Q: How does a minibinder grip a site where aromatic rings, which suit nonpolar partners, lie among acidic side chains and loop backbone, which need polar ones? The target is a GCN5-related N-acetyltransferase from Ferrimonas balearica.

Target sequence: MKQPTTEHAGLRRATKSDLPALLALEQACFGHHSYPDFFFRQALDCWGDQLWLAEQNGEVLGYLLMAPGQQQEGWILALAVAEAARGRGLARSLLNQALSEAKRYACLKLTVDPANTAALALYQSLGFDTVDQEPDYFGPGQARLVLAWTP

Starting binder: MFKFEKKDLKYVDDLFEIFKEVLKSNPSYKDLSDEFLFKLFKRYFYIIKPYYLRYKKGKLSREQLKIAIDALFFLTANFSQIYR

A: It has to cover the greasy surfaces without leaving buried polar groups unpaired. All structures here are modeled, so every effect on binding is a prediction, not a measurement. Each mutant is compared with the parent, the best design up to that point.

Q: What does R84S do at the binder's C-terminus?

A: It comes out ahead in the prediction and becomes the parent. The starting binder cannot be placed reliably on the target, so Arg84 offers no contacts to compare. Ser84 only grazes target Asn116, too little to explain the gain.

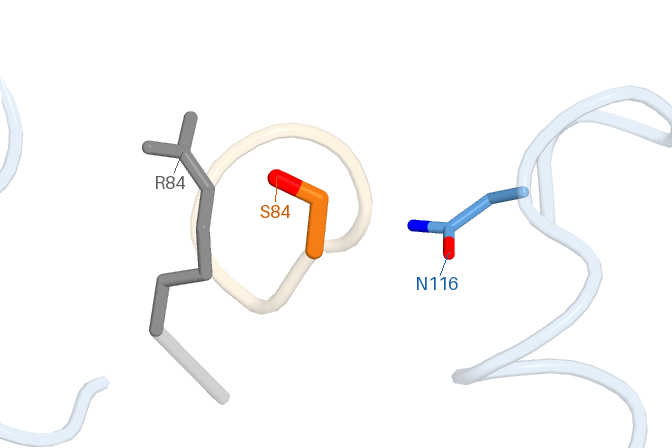
R84S near target Asn116, with the old binder laid onto the new pose; the old side chain is gray, the new one orange and target residues blue. Dashes in these pictures mark polar contacts in a single prediction; a bond that most other predictions lack is treated as absent in the text.

Q: And R43Y, in the second helix?

A: The calculation strongly disfavors it. In the parent, Arg43 forms a salt bridge with target Glu134 and lies against target Tyr137, hydrogen bonding to its backbone. The mutant has no dependable binding mode, plausibly because a neutral ring cannot replace that charge pair.

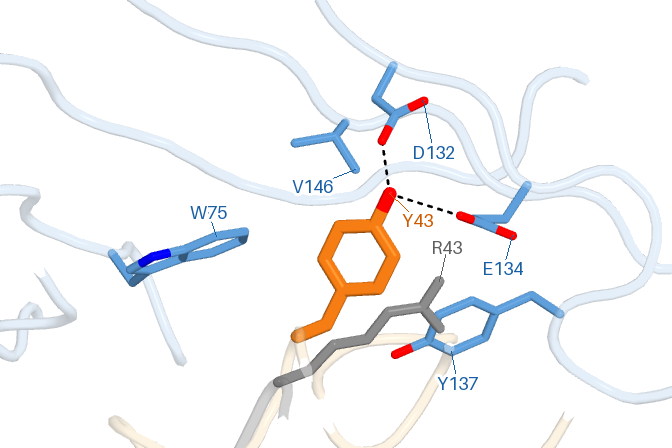
R43Y with target Trp75, Asp132, Glu134, Tyr137 and Val146.

Q: Y51F removes a hydroxyl farther along that helix. How does it fare?

A: It comes out far ahead in the prediction and is carried forward. Tyr51 rests against target Gln42 and Trp47; Phe51 keeps both and adds target Cys46. This patch probably suits a plain ring, since a hydroxyl is costly to bury without a partner.

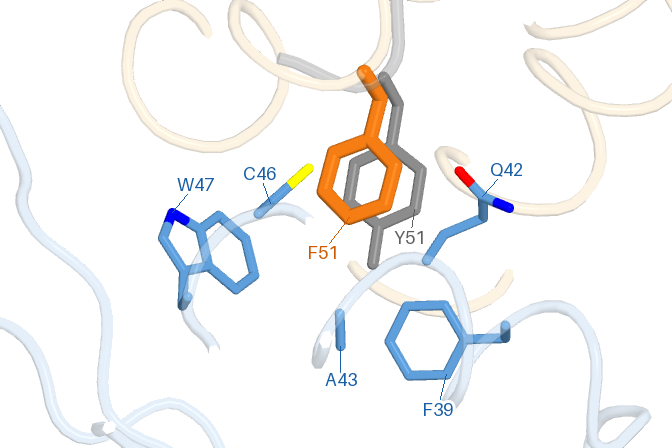
Y51F among target Phe39, Gln42, Ala43, Cys46 and Trp47.

Q: What about L75K/F79R, in the third helix and the loop after it?

A: The pair is favored by the calculation, and both mutations stay. Leu75 contacts target Phe30 and Phe39, whereas Lys75 runs along target His33, Ser34 and Tyr35 and hydrogen bonds to the His32 backbone. Arg79 keeps Phe79's contact with target Phe30 but trades target Leu79 and Ala80 for Tyr35, a salt bridge to Glu26 and a hydrogen bond to Tyr63. The new polar pairings may help, though other contacts shift too and neither mutation can take sole credit.

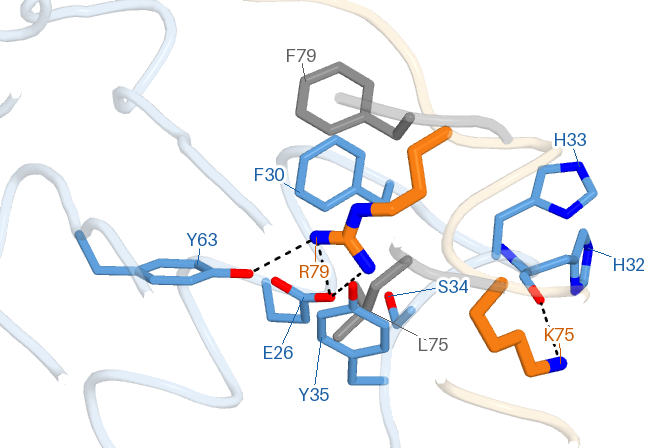
L75K/F79R with target Glu26, Phe30, His32 through Tyr35, and Tyr63.

Q: Does L60H, in the loop between those helices, matter?

A: It comes out about level in the prediction, so Leu60 remains. Leucine touches target Phe38 and Gln42, histidine only Gln42. Hydrogen bonds are both gained and lost elsewhere, perhaps canceling out.

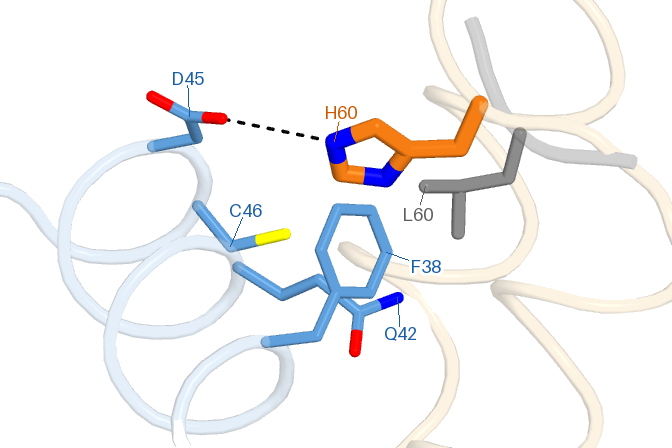
L60H near target Phe38, Gln42, Asp45 and Cys46.

Q: How does Y44Q, in the second helix, compare?

A: The calculation favors it, making it the new parent. Tyr44 leans on target Tyr137 and Phe138, which Gln44 hardly reaches. Meanwhile binder Leu40 gains target Gly139, and binder Gln81 gains target Val112 and a backbone hydrogen bond to Asn116. Removing the ring may let the binder settle differently.

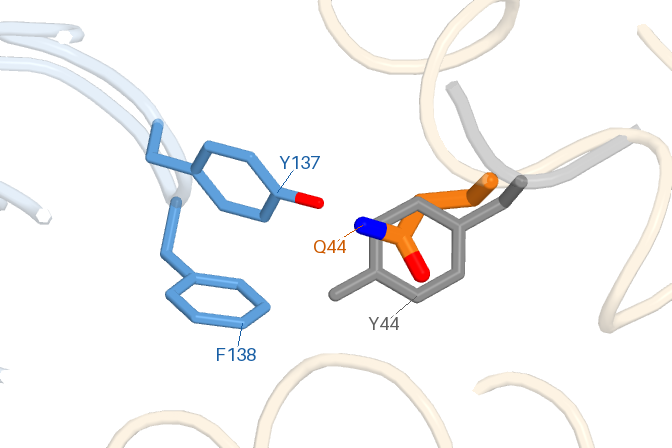
Y44Q beside target Tyr137 and Phe138.

Q: What happens when K75A shortens the third-helix lysine?

A: That mutant comes out behind in the prediction. Lys75 spans target His33, Ser34 and Tyr35, while alanine reaches only Tyr35, and binder Gln81 also loses target Val112 and Tyr123. Lysine's length seems useful along this loop, and it stays.

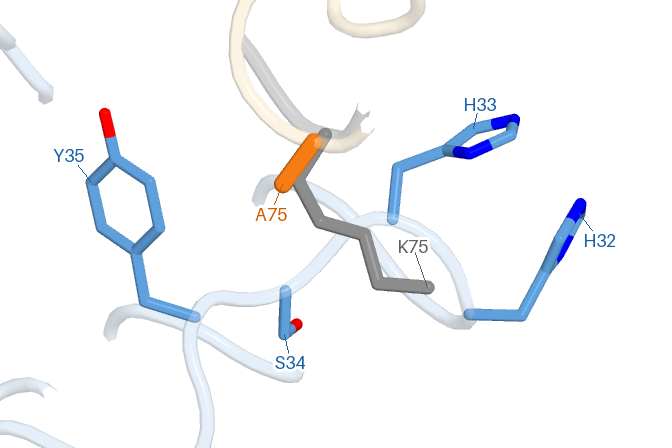
K75A against target His32, His33, Ser34 and Tyr35.

Q: And K3Q, near the N-terminus?

A: The prediction is essentially unchanged, and so the parent stands. Both side chains merely brush target Gln70, suggesting that this charge matters little.

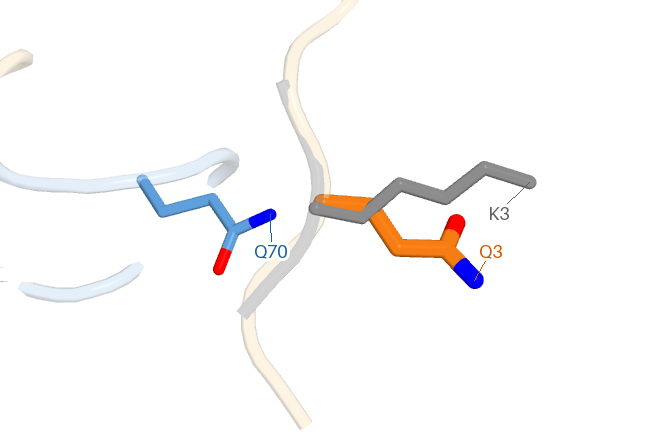
K3Q near target Gln70.

Q: L60Y/S80P alters two loops. What is the result?

A: The calculation has no clear preference, and neither is kept. Tyr60 retains leucine's contact with target Gln42 and adds a hydrogen bond to target Asp45. Pro80 sits against target Phe30, which serine only skims. Losses elsewhere, including binder Arg54's hydrogen bond to target Gln42, may offset these additions.

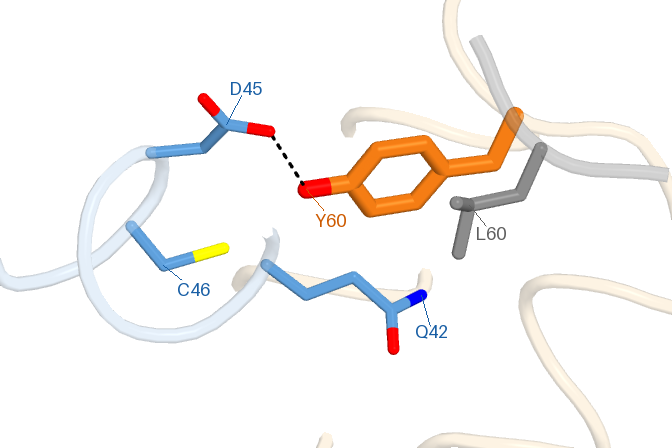
L60Y with target Gln42, Asp45 and Cys46.

Q: What if R43W/R79L replaces two arginines with hydrophobic residues?

A: It falls far behind in the prediction. Trp43 still touches target Glu134 and Tyr137, but without the salt bridge or backbone hydrogen bonds. Binder Leu79 moves to target Ala78 and Leu79, giving up the links to Glu26 and Tyr63. Packing apparently cannot replace these polar bonds, though the pair does not show how the cost divides.

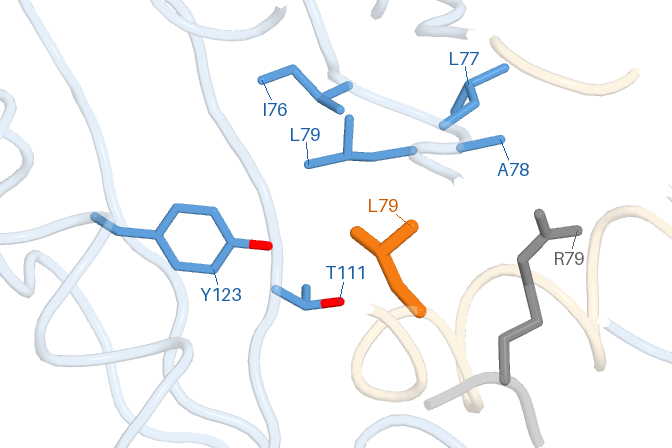
R79L, with the old binder laid onto the new pose, near target Leu77, Ala78, Leu79 and Tyr123.

Q: How about F73K, in the third helix?

A: It is heavily disfavored by the calculation. Phe73 meets target Phe138, whereas lysine finds no lasting partner, and binder Phe36 loses target Asp136 and Pro140. The ring probably helps seat the binder against this whole target loop.

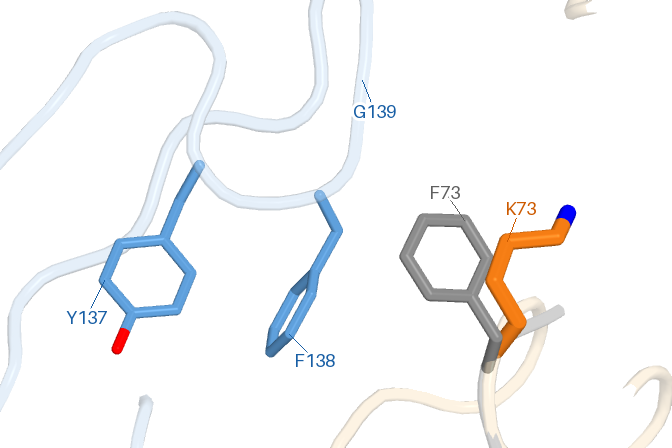
F73K beside target Tyr137, Phe138 and Gly139.

Q: Back at the C-terminus, what does S84D do?

A: It roughly ties in the prediction, so serine stays. Either residue makes only glancing contact with target Arg86 and Gly87, and the added acid forms no salt bridge.

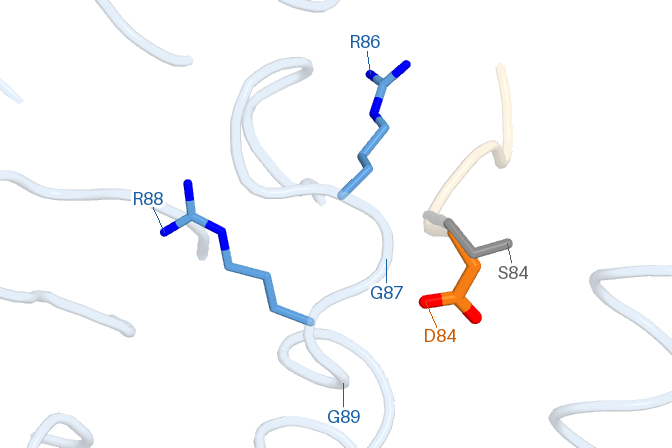
S84D near target Arg86, Gly87, Arg88 and Gly89.

Q: And L60K/Q64L, in the connecting loop and third helix?

A: The calculation is indifferent, and the parent stands. Lys60 exchanges leucine's contact with target Gln42 for a salt bridge to target Asp45. Leu64 meets target Phe38 as glutamine does, and adds a backbone hydrogen bond to Gln42. Binder Pro50 and Arg54 lose contacts, however, which may cancel any benefit.

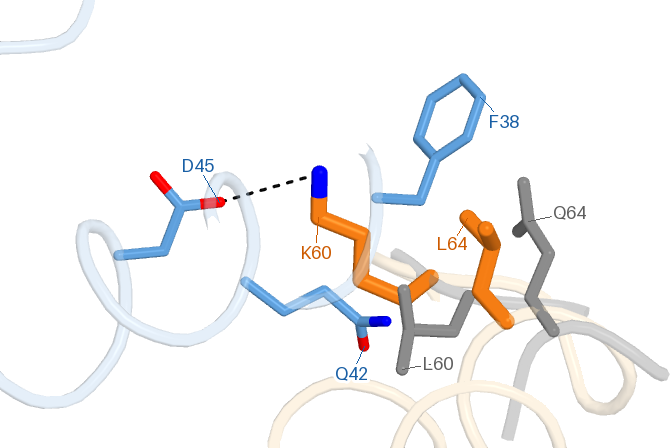
L60K/Q64L with target Phe38, Gln42 and Asp45.

Q: What does Q64L do alone?

A: It also comes out level in the prediction and is not kept. Both side chains lie against target Phe38, so extra hydrophobicity appears to add little here.

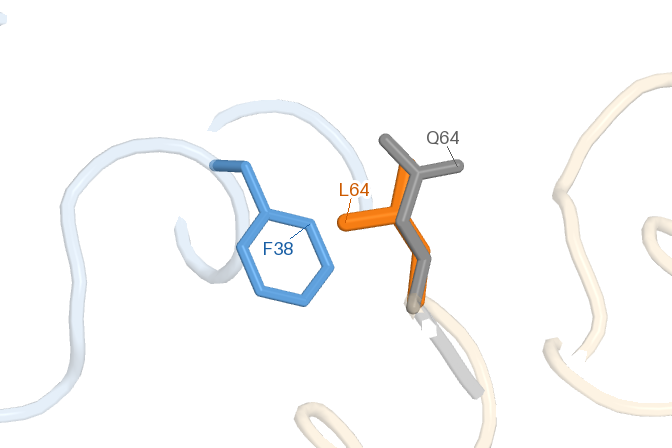
Q64L beside target Phe38.

Q: F51D puts an acid in the second helix. What follows?

A: The calculation disfavors it by a wide margin. Phe51 nestles among target Phe39, Gln42 and Trp47, and with aspartate the binder's placement becomes uncertain. Together with the tyrosine comparison, this suggests a patch that prefers nonpolar bulk and tolerates a short, charged group poorly.

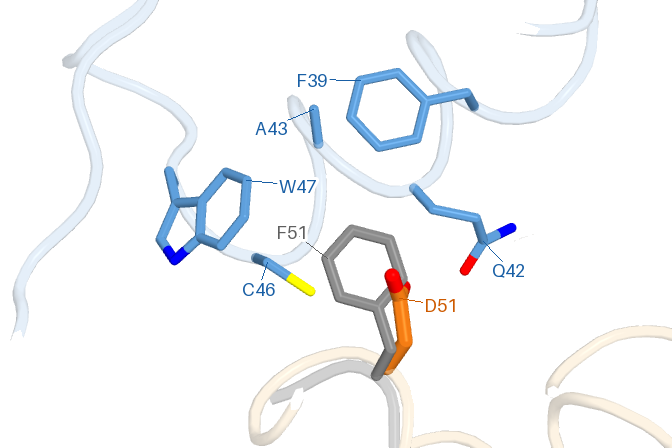
F51D, laid onto the parent's pose, among target Phe39, Gln42, Ala43, Cys46 and Trp47.

Q: What about Y29F, in the loop before the second helix?

A: There is no appreciable change in the prediction, and Tyr29 stays. Tyrosine contacts target Phe138 and Gly139 and hydrogen bonds to the Phe138 backbone; phenylalanine rests on Gly139 and Pro140 instead. That hydrogen bond looks dispensable.

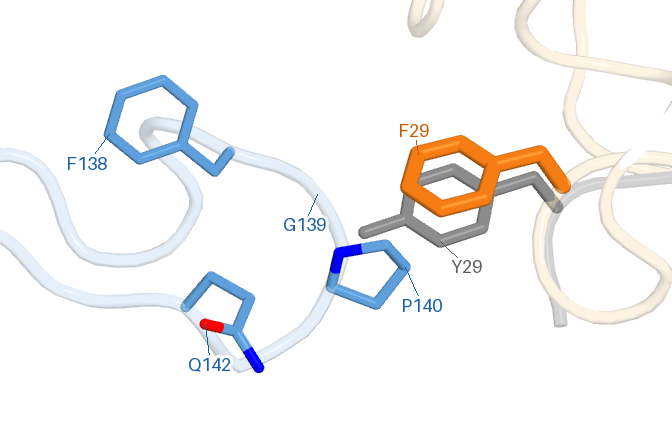
Y29F with target Phe138, Gly139, Pro140 and Gln142.

Q: And F36L, in the second helix?

A: It is neither favored nor disfavored by the calculation, so Phe36 remains. The ring covers target Asp136, Gly139 and Pro140, while leucine keeps only Pro140. A new contact between binder Leu40 and target Phe138 may compensate.

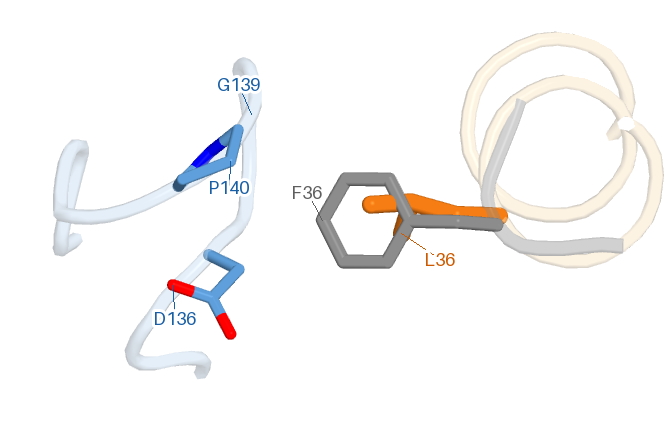
F36L against target Asp136, Gly139 and Pro140.

Q: R79E reverses a charge in the C-terminal loop. How does it do?

A: It comes out behind in the prediction. Glu79 loses arginine's salt bridge to target Glu26, its hydrogen bond to Tyr63 and its contact with Tyr35, and scarcely reaches Phe30. Binder Lys75 pairs with target Glu26 instead, apparently without making up the loss. Repulsion between the acids may contribute.

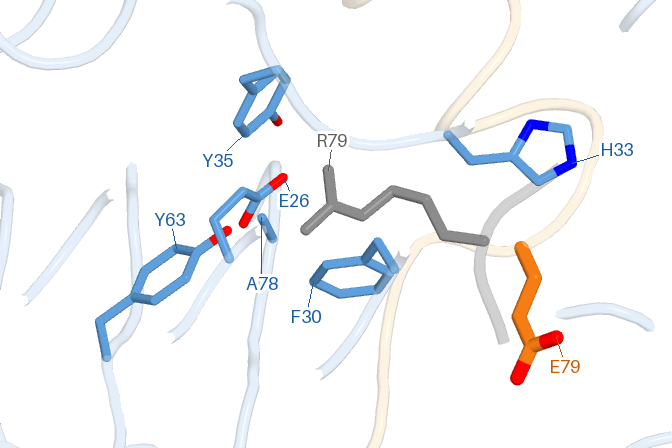
R79E with target Glu26, Phe30, His33, Tyr35, Tyr63 and Ala78.

Q: What comes of F36Y/A71L, in the second and third helices?

A: The pair is strongly disfavored by the calculation. Tyr36 keeps phenylalanine's contacts and adds a hydrogen bond to target Asp136. Ala71 fits against target Tyr35 and Phe39, but Leu71 meets target Pro36 instead, and binder Lys75 and Gln81 lose contacts. Crowding by leucine is plausible, though neither mutation is seen alone.

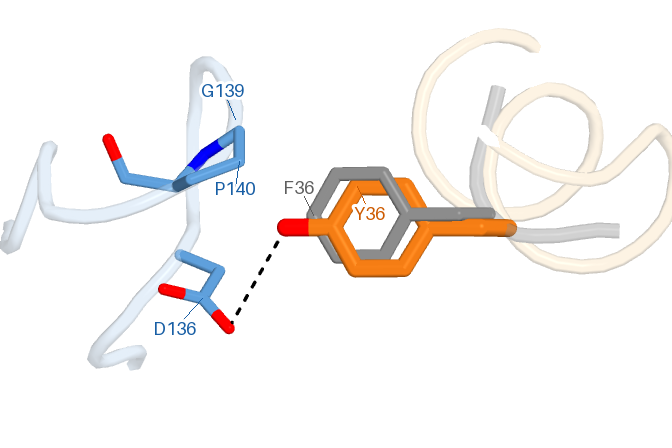
F36Y beside target Asp136, Gly139 and Pro140.

Q: Which design is best overall?

A: The one carrying Y44Q/Y51F/L75K/F79R/R84S. It comes out far ahead of the start in the prediction, with a confidently modeled interface.

Its sequence: MFKFEKKDLKYVDDLFEIFKEVLKSNPSYKDLSDEFLFKLFKRQFYIIKPFYLRYKKGKLSREQLKIAIDALFFKTANRSQIYS

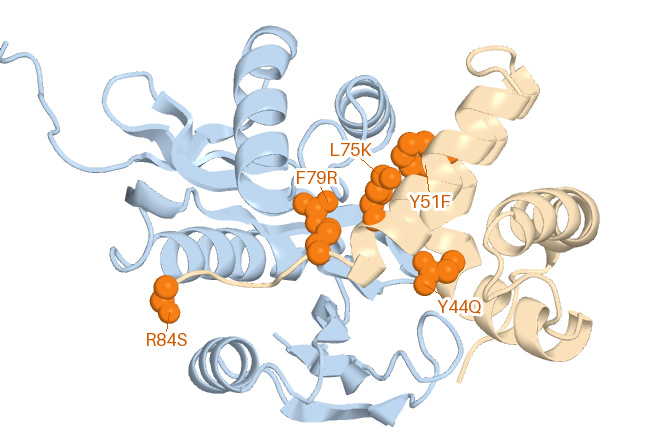
The whole final complex, with the target pale blue, the binder pale orange and side chains that differ from the start as orange spheres.

Q: So what does this target want from a binder?

A: The predictions favor nonpolar rings combined with well-placed positive charges. Binder Phe51 suits the patch at target Phe39 and Trp47, and binder Phe73 suits target Phe138. Arginines at binder positions 43 and 79 pair with target Glu134 and Glu26, respectively, each adding hydrogen bonding and contact with an aromatic ring. The binder's long Lys75 follows the target loop from His33 to Tyr35.

Elsewhere on the binder, the predictions prefer glutamine to tyrosine at 44, serine to arginine at 84, and possibly a small residue at 71. Positions 3, 29, 60 and 64 tolerate the substitutions considered, and 36 accepts leucine. The changes to avoid are added polarity at 51, lysine at 73, alanine at 75 and replacement of either Arg43 or Arg79.